# Mutating a minibinder against the ribonuclease 3 DRBM domain

The target was the DRBM domain of ribonuclease 3 from Nitratiruptor sp.

Target sequence: DFKTALQEFTQAHYGITPTYKLLGSSGPDHKKEFEVAVLLHEETISTAKGRSKKAAQQEAAKEALKILKA

Starting minibinder: DNIELIERLEKIMERLAKRLIKLLEKAEKGGADEETIEKIERTARVLRVFFRIFQRTVKKNPSYREKKEVKKFERMVRRLLRRVKRLEKKVSQ

Modelled complex:
């Protein structure tokens, strides 16, 4: 679970809990796509899209981990 | 107190930003692979985000000048320094 992994990582290394912001949705109703940002102290680390808000959050967390661990 | 450490961390982060700009230029001119370029860019992104957090929290808020919060930023800066050094070595090879 990338959201859990991100929270554990940022808490351990920075003492910060990540937050998520819905940026919007797009696409036809049967293929609706959501975009979410991951933030640390109001600073955006990554964004990602998914078929649901939860899926977009997981993808954004995965990208945030890649960026923070690079 | 932590005033000297905070000032030192700010200077290190400023110098790391300059090093990353030069490193990206060198890597691009030297034809470094896409993965290496991405790592440099990601490192610059992390530094930018944490520098902004540092300015908003540790530097401007006296309650964040306590040892624990400053030590967490010190560890993050040292991690970034090691990452930049590894990337510089890779680009030079």
């Amino acid at each position: 679970d990338f959201k859990t992994a991100l929270q554990e990582f940022t808490q351990a290394h920075y003492g910060i809990t990540p937050t998520y912001k819905l940026l919007g949705s797009s696409g036809p109703d049967h293929k609706k796509e959501f975009e979410v940002a991951v933030l640390l102290h109001e600073e955006t680390i990554s964004t990602a899209k998914g078929r649901s808000k939860k899926a977009a959050q997981q993808e954004a967390a995965k990208e945030a981990l890649k960026i923070l661990k690079a | 107190d932590n005033i000297e450490l905070i000032e030192r961390l700010e200077k290190i982060m400023e110098r790391l930003a300059k090093r990353l700009i030069k490193l990206l230029e060198k890597a691009e001119k030297g034809g470094a692979d896409e993965e290496t370029i991405e790592k440099i860019e990601r490192t610059a992104r992390v530094l930018r985000v944490f520098f902004r957090i540092f300015q908003r929290t540790v530097k401007k808020n006296p309650s964040y000048r306590e040892k624990k919060e400053v030590k967490k930023f010190e560890r993050m800066v040292r991690r970034l320094l090691r990452r930049v050094k590894r990337l510089e070595k890779k680009v030079s090879q």

All structures and binding effects here were computed, and none was tested experimentally.

## Step 1: Positions 22, 42, 51 and 56

The binder mutations were K to R at position 22, R to Q at 42, F to K at 51 and R to E at 56. Of these, only R42 and R56 had steady contacts: R42 lay against target I67 and A70, near the like-charged K66, while R56 bonded to target E43 and the H41 backbone.

Predicted affinity increased, and this became the parent sequence. The binder shifted, with Q42 against target I67, E56 against H41, and R48 taking over a salt bridge to E43. Relieving repulsion from K66 may have helped, though no mutation was isolated.

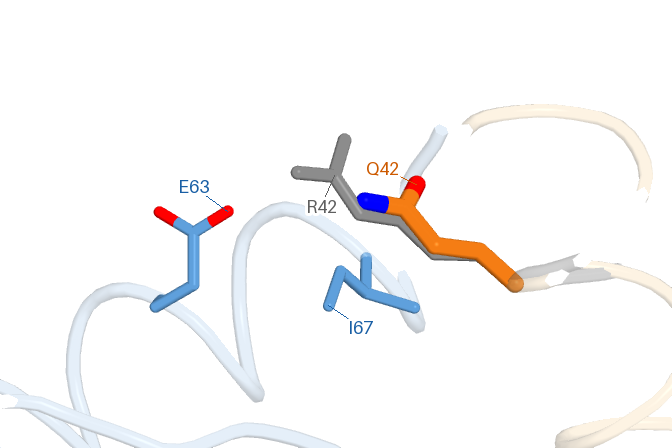
R to Q at position 42 by target E63 and I67, with the old binder overlaid on the new pose (old side chain gray, new orange, target blue). Here and below, any dashes link polar atoms that lie close in one sampled model; the discussion ignores those that don't recur across predictions.

## Step 2: Positions 45, 46 and 64

R to N at position 45, V to L at 46 and Y to F at 64 replaced residues that grazed target T44/I45, I67/L68 and Y14, respectively.

Predicted binding was lower. The binder could not be placed reliably, leaving the cause unclear.

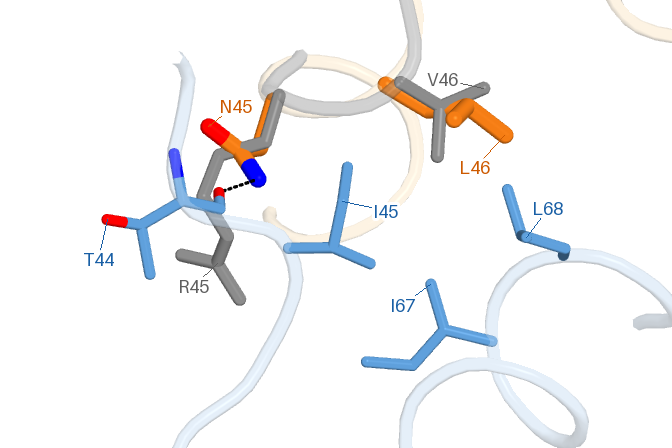
V to L at position 46 and R to N at 45, near target T44, I45, I67 and L68.

## Step 3: Positions 45, 46, 52 and 83

This step combined R to Y at position 45, V to W at 46, R to T at 52 and R to W at 83. The first two sites made only light contact, while R52 and R83 hydrogen-bonded to the backbones of target H41 and I67, respectively.

Engineered into the parent sequence, these mutations greatly loosened predicted binding. No dependable pose emerged; added bulk and lost backbone bonds were both plausible causes.

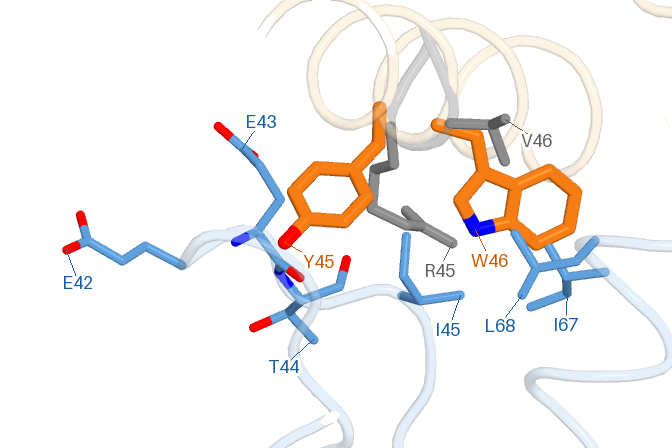
V to W at position 46 and R to Y at 45, overlaid on the earlier pose near target T44, I45, I67 and L68.

## Step 4: Positions 49, 53 and 76

The mutations were V to W at position 49, I to L at 53 and M to F at 76. V49 had nestled against target L40, E43 and I45, I53 against Y14, I16 and H41, and M76 against H13 and Y14.

The modeled complex seemed far more loosely bound, with no trustworthy placement. Larger or differently branched side chains may have fitted this largely hydrophobic patch poorly.

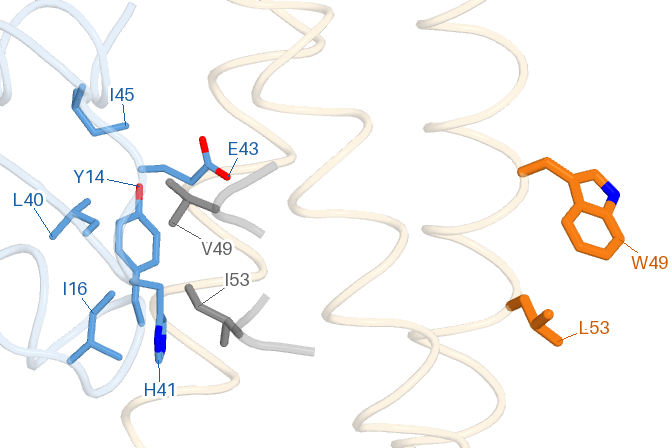
V to W at position 49 and I to L at 53, overlaid on the earlier pose near target Y14, I16, L40 and I45.

## Step 5: Positions 45 and 52

R to K at position 45 altered a light contact with target T44 and I45, and R to Y at 52 replaced a hydrogen-bond donor to the H41 backbone.

Predicted binding held, and the parent sequence was kept. K45 brushed target E43 and T44, Y52 leaned on H41, and V49 lost touch with target I45. The bond from R52 was apparently dispensable.

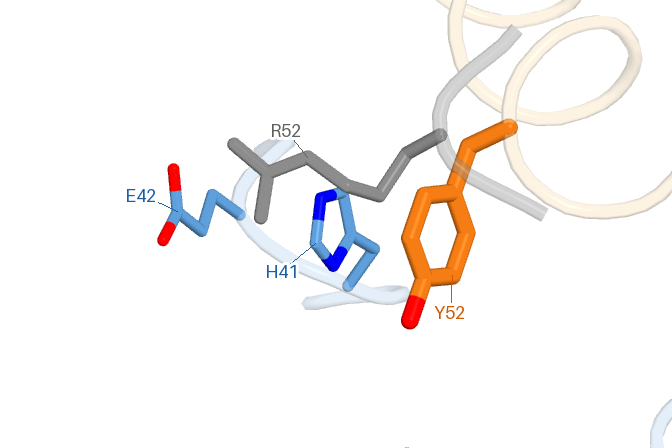
R to Y at position 52, beside target H41 and E42.

## Step 6: Positions 52, 53, 79 and 83

Next came R to S at position 52, I to T at 53, R to Y at 79 and R to T at 83. R52 and I53 had met the target around H41, while R79 and R83, on the third helix, reached its I67–A70 end.

The computed verdict was much worse binding, without a reliable pose. A more polar residue at 53 and shorter reach at 83 could each have contributed.

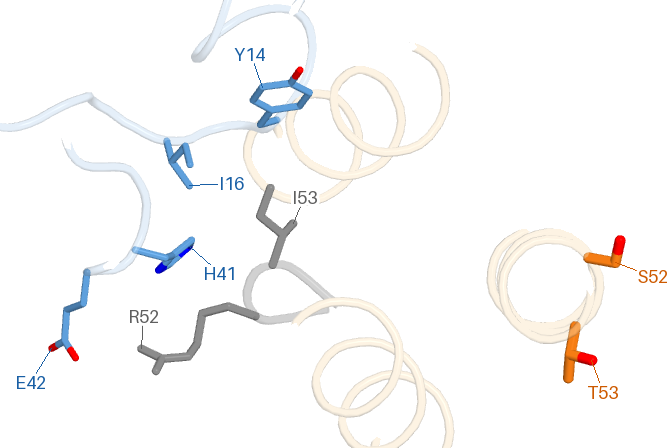
I to T at position 53 and R to S at 52, overlaid on the earlier pose near target Y14, I16 and H41.

## Step 7: Positions 45, 52, 76 and 86

This step made R to V at position 45, R to Y at 52, M to Q at 76 and R to Y at 86. R45 and R86 had skimmed target T44/I45 and A70, respectively; R52 had bonded to H41, and M76 had rested on H13 and Y14.

Predicted affinity decreased. Y52 hydrogen-bonded to target H41, but Q76 only grazed H13, Y86 made no lasting contact, and V49 again left target I45. Since Y52 was tolerated in step 5, the other mutations were likelier causes, perhaps through lost nonpolar contact at 76.

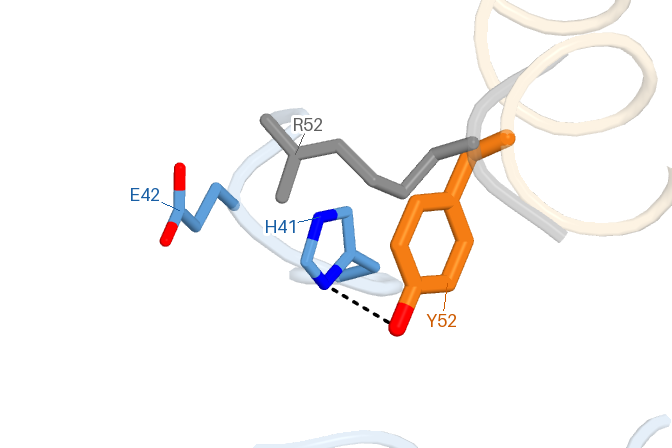
R to Y at position 52, next to target H41 and E42.

## Step 8: Positions 52 and 72

R to G at position 52 removed the side chain bonded to target H41, and K to R at 72 changed one bonded to the A12 backbone.

Predicted binding was higher, and both mutations were carried forward. G52 only brushed H41, while R72 kept the A12 bond and added contact with target H13. Arginine's broad, flat tip may have suited that ring, though its contribution was not isolated.

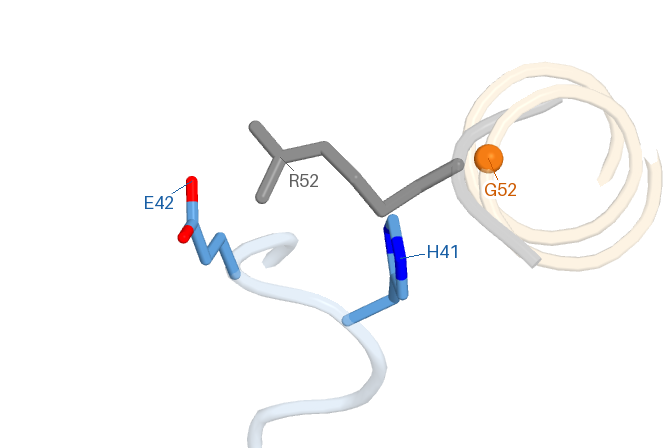
R to G at position 52, beside target H41 and E42.

## Step 9: Positions 50, 52, 56 and 83

The mutations were F to Y at position 50, G to H at 52, E to K at 56 and R to M at 83. F50 had touched target Y14, G52 and E56 had bordered H41, and R83 had bonded to the I67 backbone.

Together they sharply loosened predicted binding and left the pose uncertain. Methionine cannot donate arginine's hydrogen bond, one of several possible explanations.

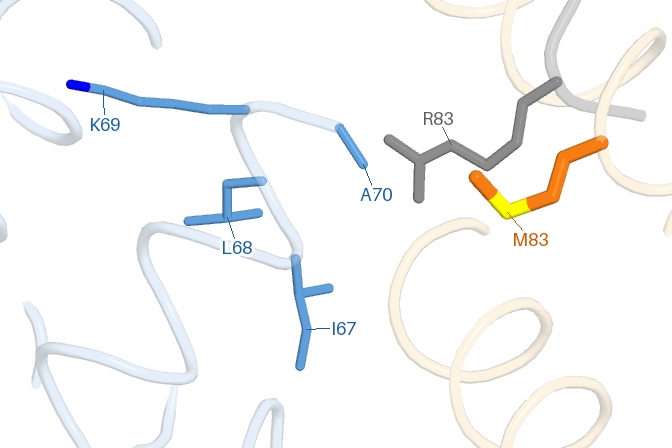
R to M at position 83, near target I67, L68, K69 and A70.

## Step 10: Positions 14, 67 and 73

E to A at position 14, K to R at 67 and F to L at 73 changed binder residues without steady target contacts.

The modeled complex seemed more tightly bound, giving a new parent sequence. The new residues also stayed off the target. Elsewhere, R45 gained a hydrogen bond to the target I45 backbone and E56 one to H41, while R72 lost its A12 bond and E38 neared the like-charged target E63. Any benefit was presumably indirect, perhaps through helix packing.

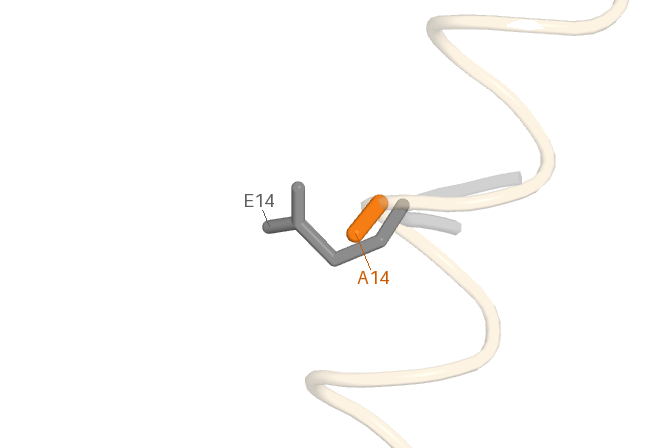
E to A at position 14, with no target residue close enough to draw.

## Step 11: Positions 45 and 72

R to S at position 45 replaced the donor to the target I45 backbone, and R to M at 72 changed a residue lying against H13 and Y14.

Predicted binding worsened greatly. M72 retained those contacts, whereas S45 merely skimmed the target strand. The lost hydrogen bond was a likely cause, although the charge removed at 72 might also have mattered.

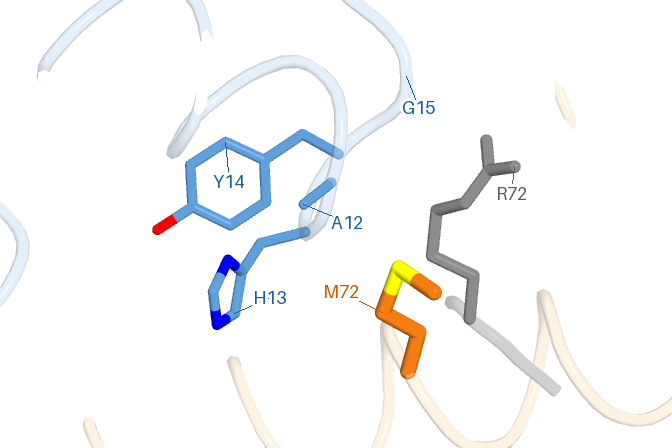
R to M at position 72, near target A12, H13, Y14 and G15.

## Step 12: Positions 45 and 49

R to V at position 45 removed the same backbone bond, and V to W at 49 enlarged the residue against target L40, E43 and I45.

The computed verdict was much weaker binding, with no credible pose. As in step 4, tryptophan may have been too large, but neither step tested it alone.

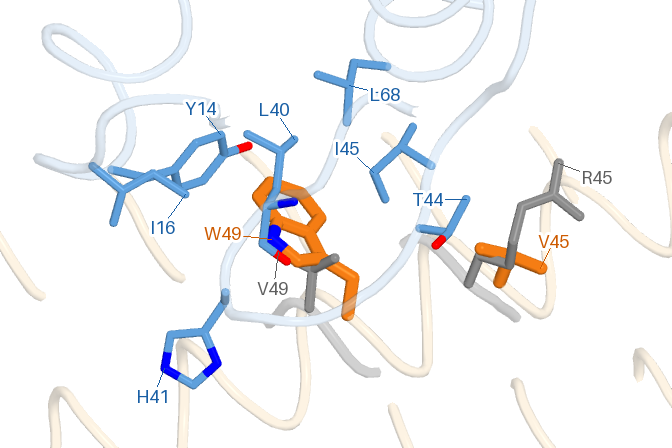
V to W at position 49 and R to V at 45, near target Y14, L40, T44 and I45.

## Step 13: Position 53

The sole mutation, I to L at position 53, reshaped a side chain touching target Y14, I16 and H41.

Predicted affinity decreased. L53 kept I16 and H41 but lost Y14, although R83 gained a bond to the target L68 backbone. Because these residues are isomers, isoleucine's branching near the backbone probably fitted better.

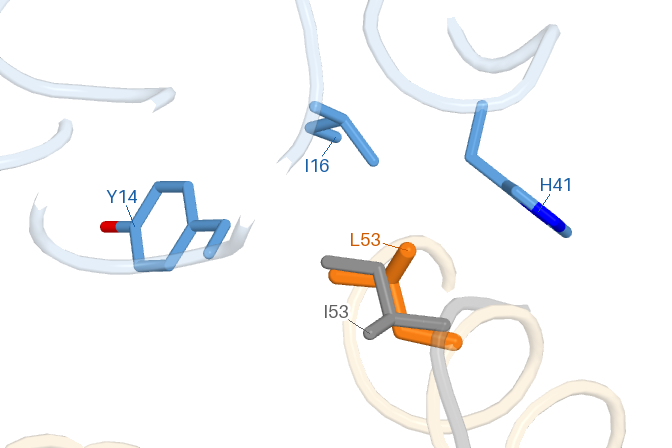
I to L at position 53, among target Y14, I16 and H41.

## Step 14: Position 50

F to I at position 50 replaced an aromatic ring resting on target Y14.

Predicted binding was higher, and I50 joined the parent sequence. It still touched Y14, which neighboring V49 now reached too. The smaller hydrophobic side chain may have let the second helix settle closer.

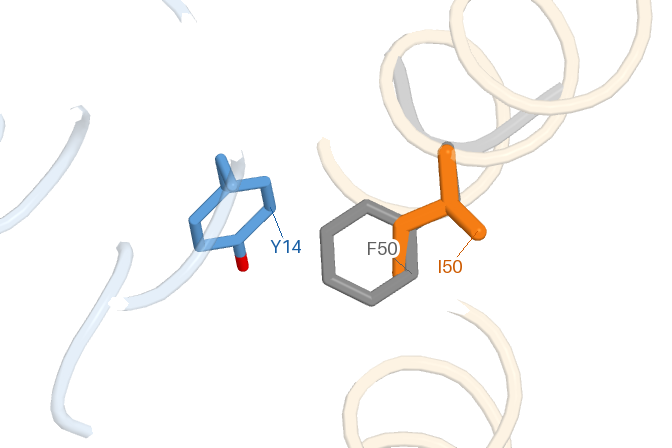
F to I at position 50, beside target Y14.

## Step 15: Positions 48 and 50

R to M at position 48 removed the salt-bridge partner of target E43, and I to S at 50 shortened a residue touching Y14.

These mutations loosened predicted binding. M48 lay against E43 without pairing charges, S50 scarcely reached Y14, and V49 lost that contact. Both the electrostatic and hydrophobic losses could have mattered.

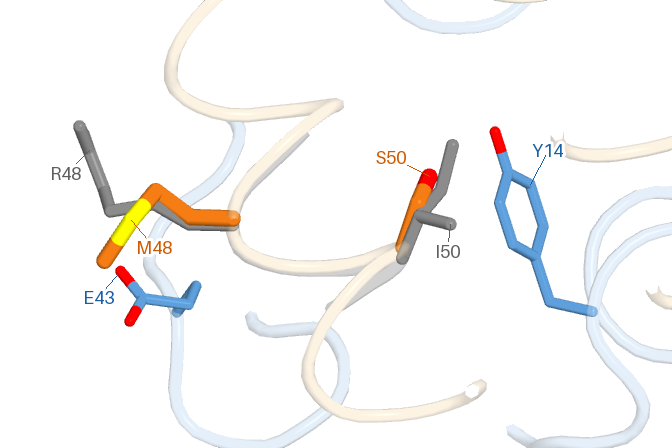
R to M at position 48 and I to S at 50, near target E43 and Y14.

## Step 16: Positions 51 and 54

K to M at position 51 and F to A at 54 changed second-helix residues with no lasting target contact.

The modeled complex seemed about as tightly bound, so the parent sequence stayed. Neither replacement engaged the target, which probably explained the tolerance.

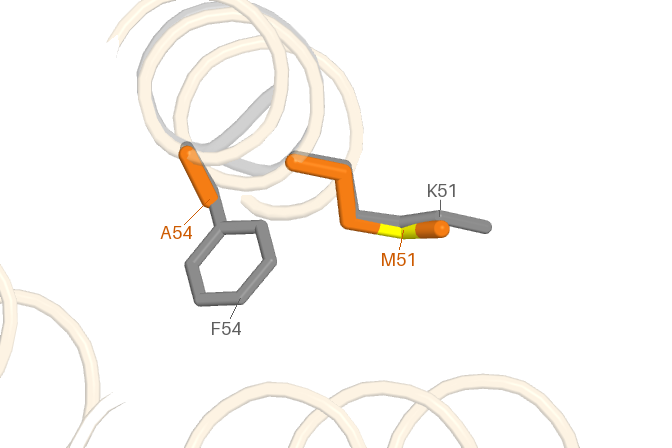
K to M at position 51 and F to A at 54, with no target residue close enough to draw.

## The resulting design

The best design combined the mutations of steps 1, 8, 10 and 14. It had a confidently modeled interface and was predicted to bind far better than the start.

Final sequence: DNIELIERLEKIMARLAKRLIRLLEKAEKGGADEETIEKIEQTARVLRVIKGIFQETVKKNPSYRERKEVKRLERMVRRLLRRVKRLEKKVSQ

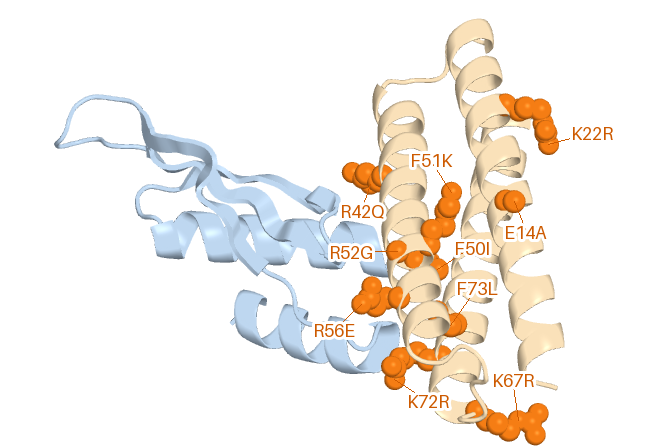
The final complex, with the target pale blue, the binder pale orange and side chains differing from the start as orange spheres.

## What the target wanted

The predictions favored compact, branched hydrophobic residues at binder positions 49, 50 and 53, covering target Y14, I16, L40 and I45. Isoleucine beat phenylalanine at 50 and leucine at 53, the only preferences isolated by single mutations. Binder M76 and R72 covered target H13 and Y14.

Around this patch, the models favored long hydrogen-bond donors: binder R45 to the target I45 backbone, R48 paired with E43, and R79, R83 and R86 to the I67–A70 backbone. Neutral Q42 avoided a charge conflict with target K66, and glycine sufficed at 52, its backbone bonding to H41.

On the evidence of combined mutations, the predictions argued against tryptophan at 46 or 49, polar replacements at 50, 53 or 76, and giving up the long, positively charged side chains at 45, 48 or 83.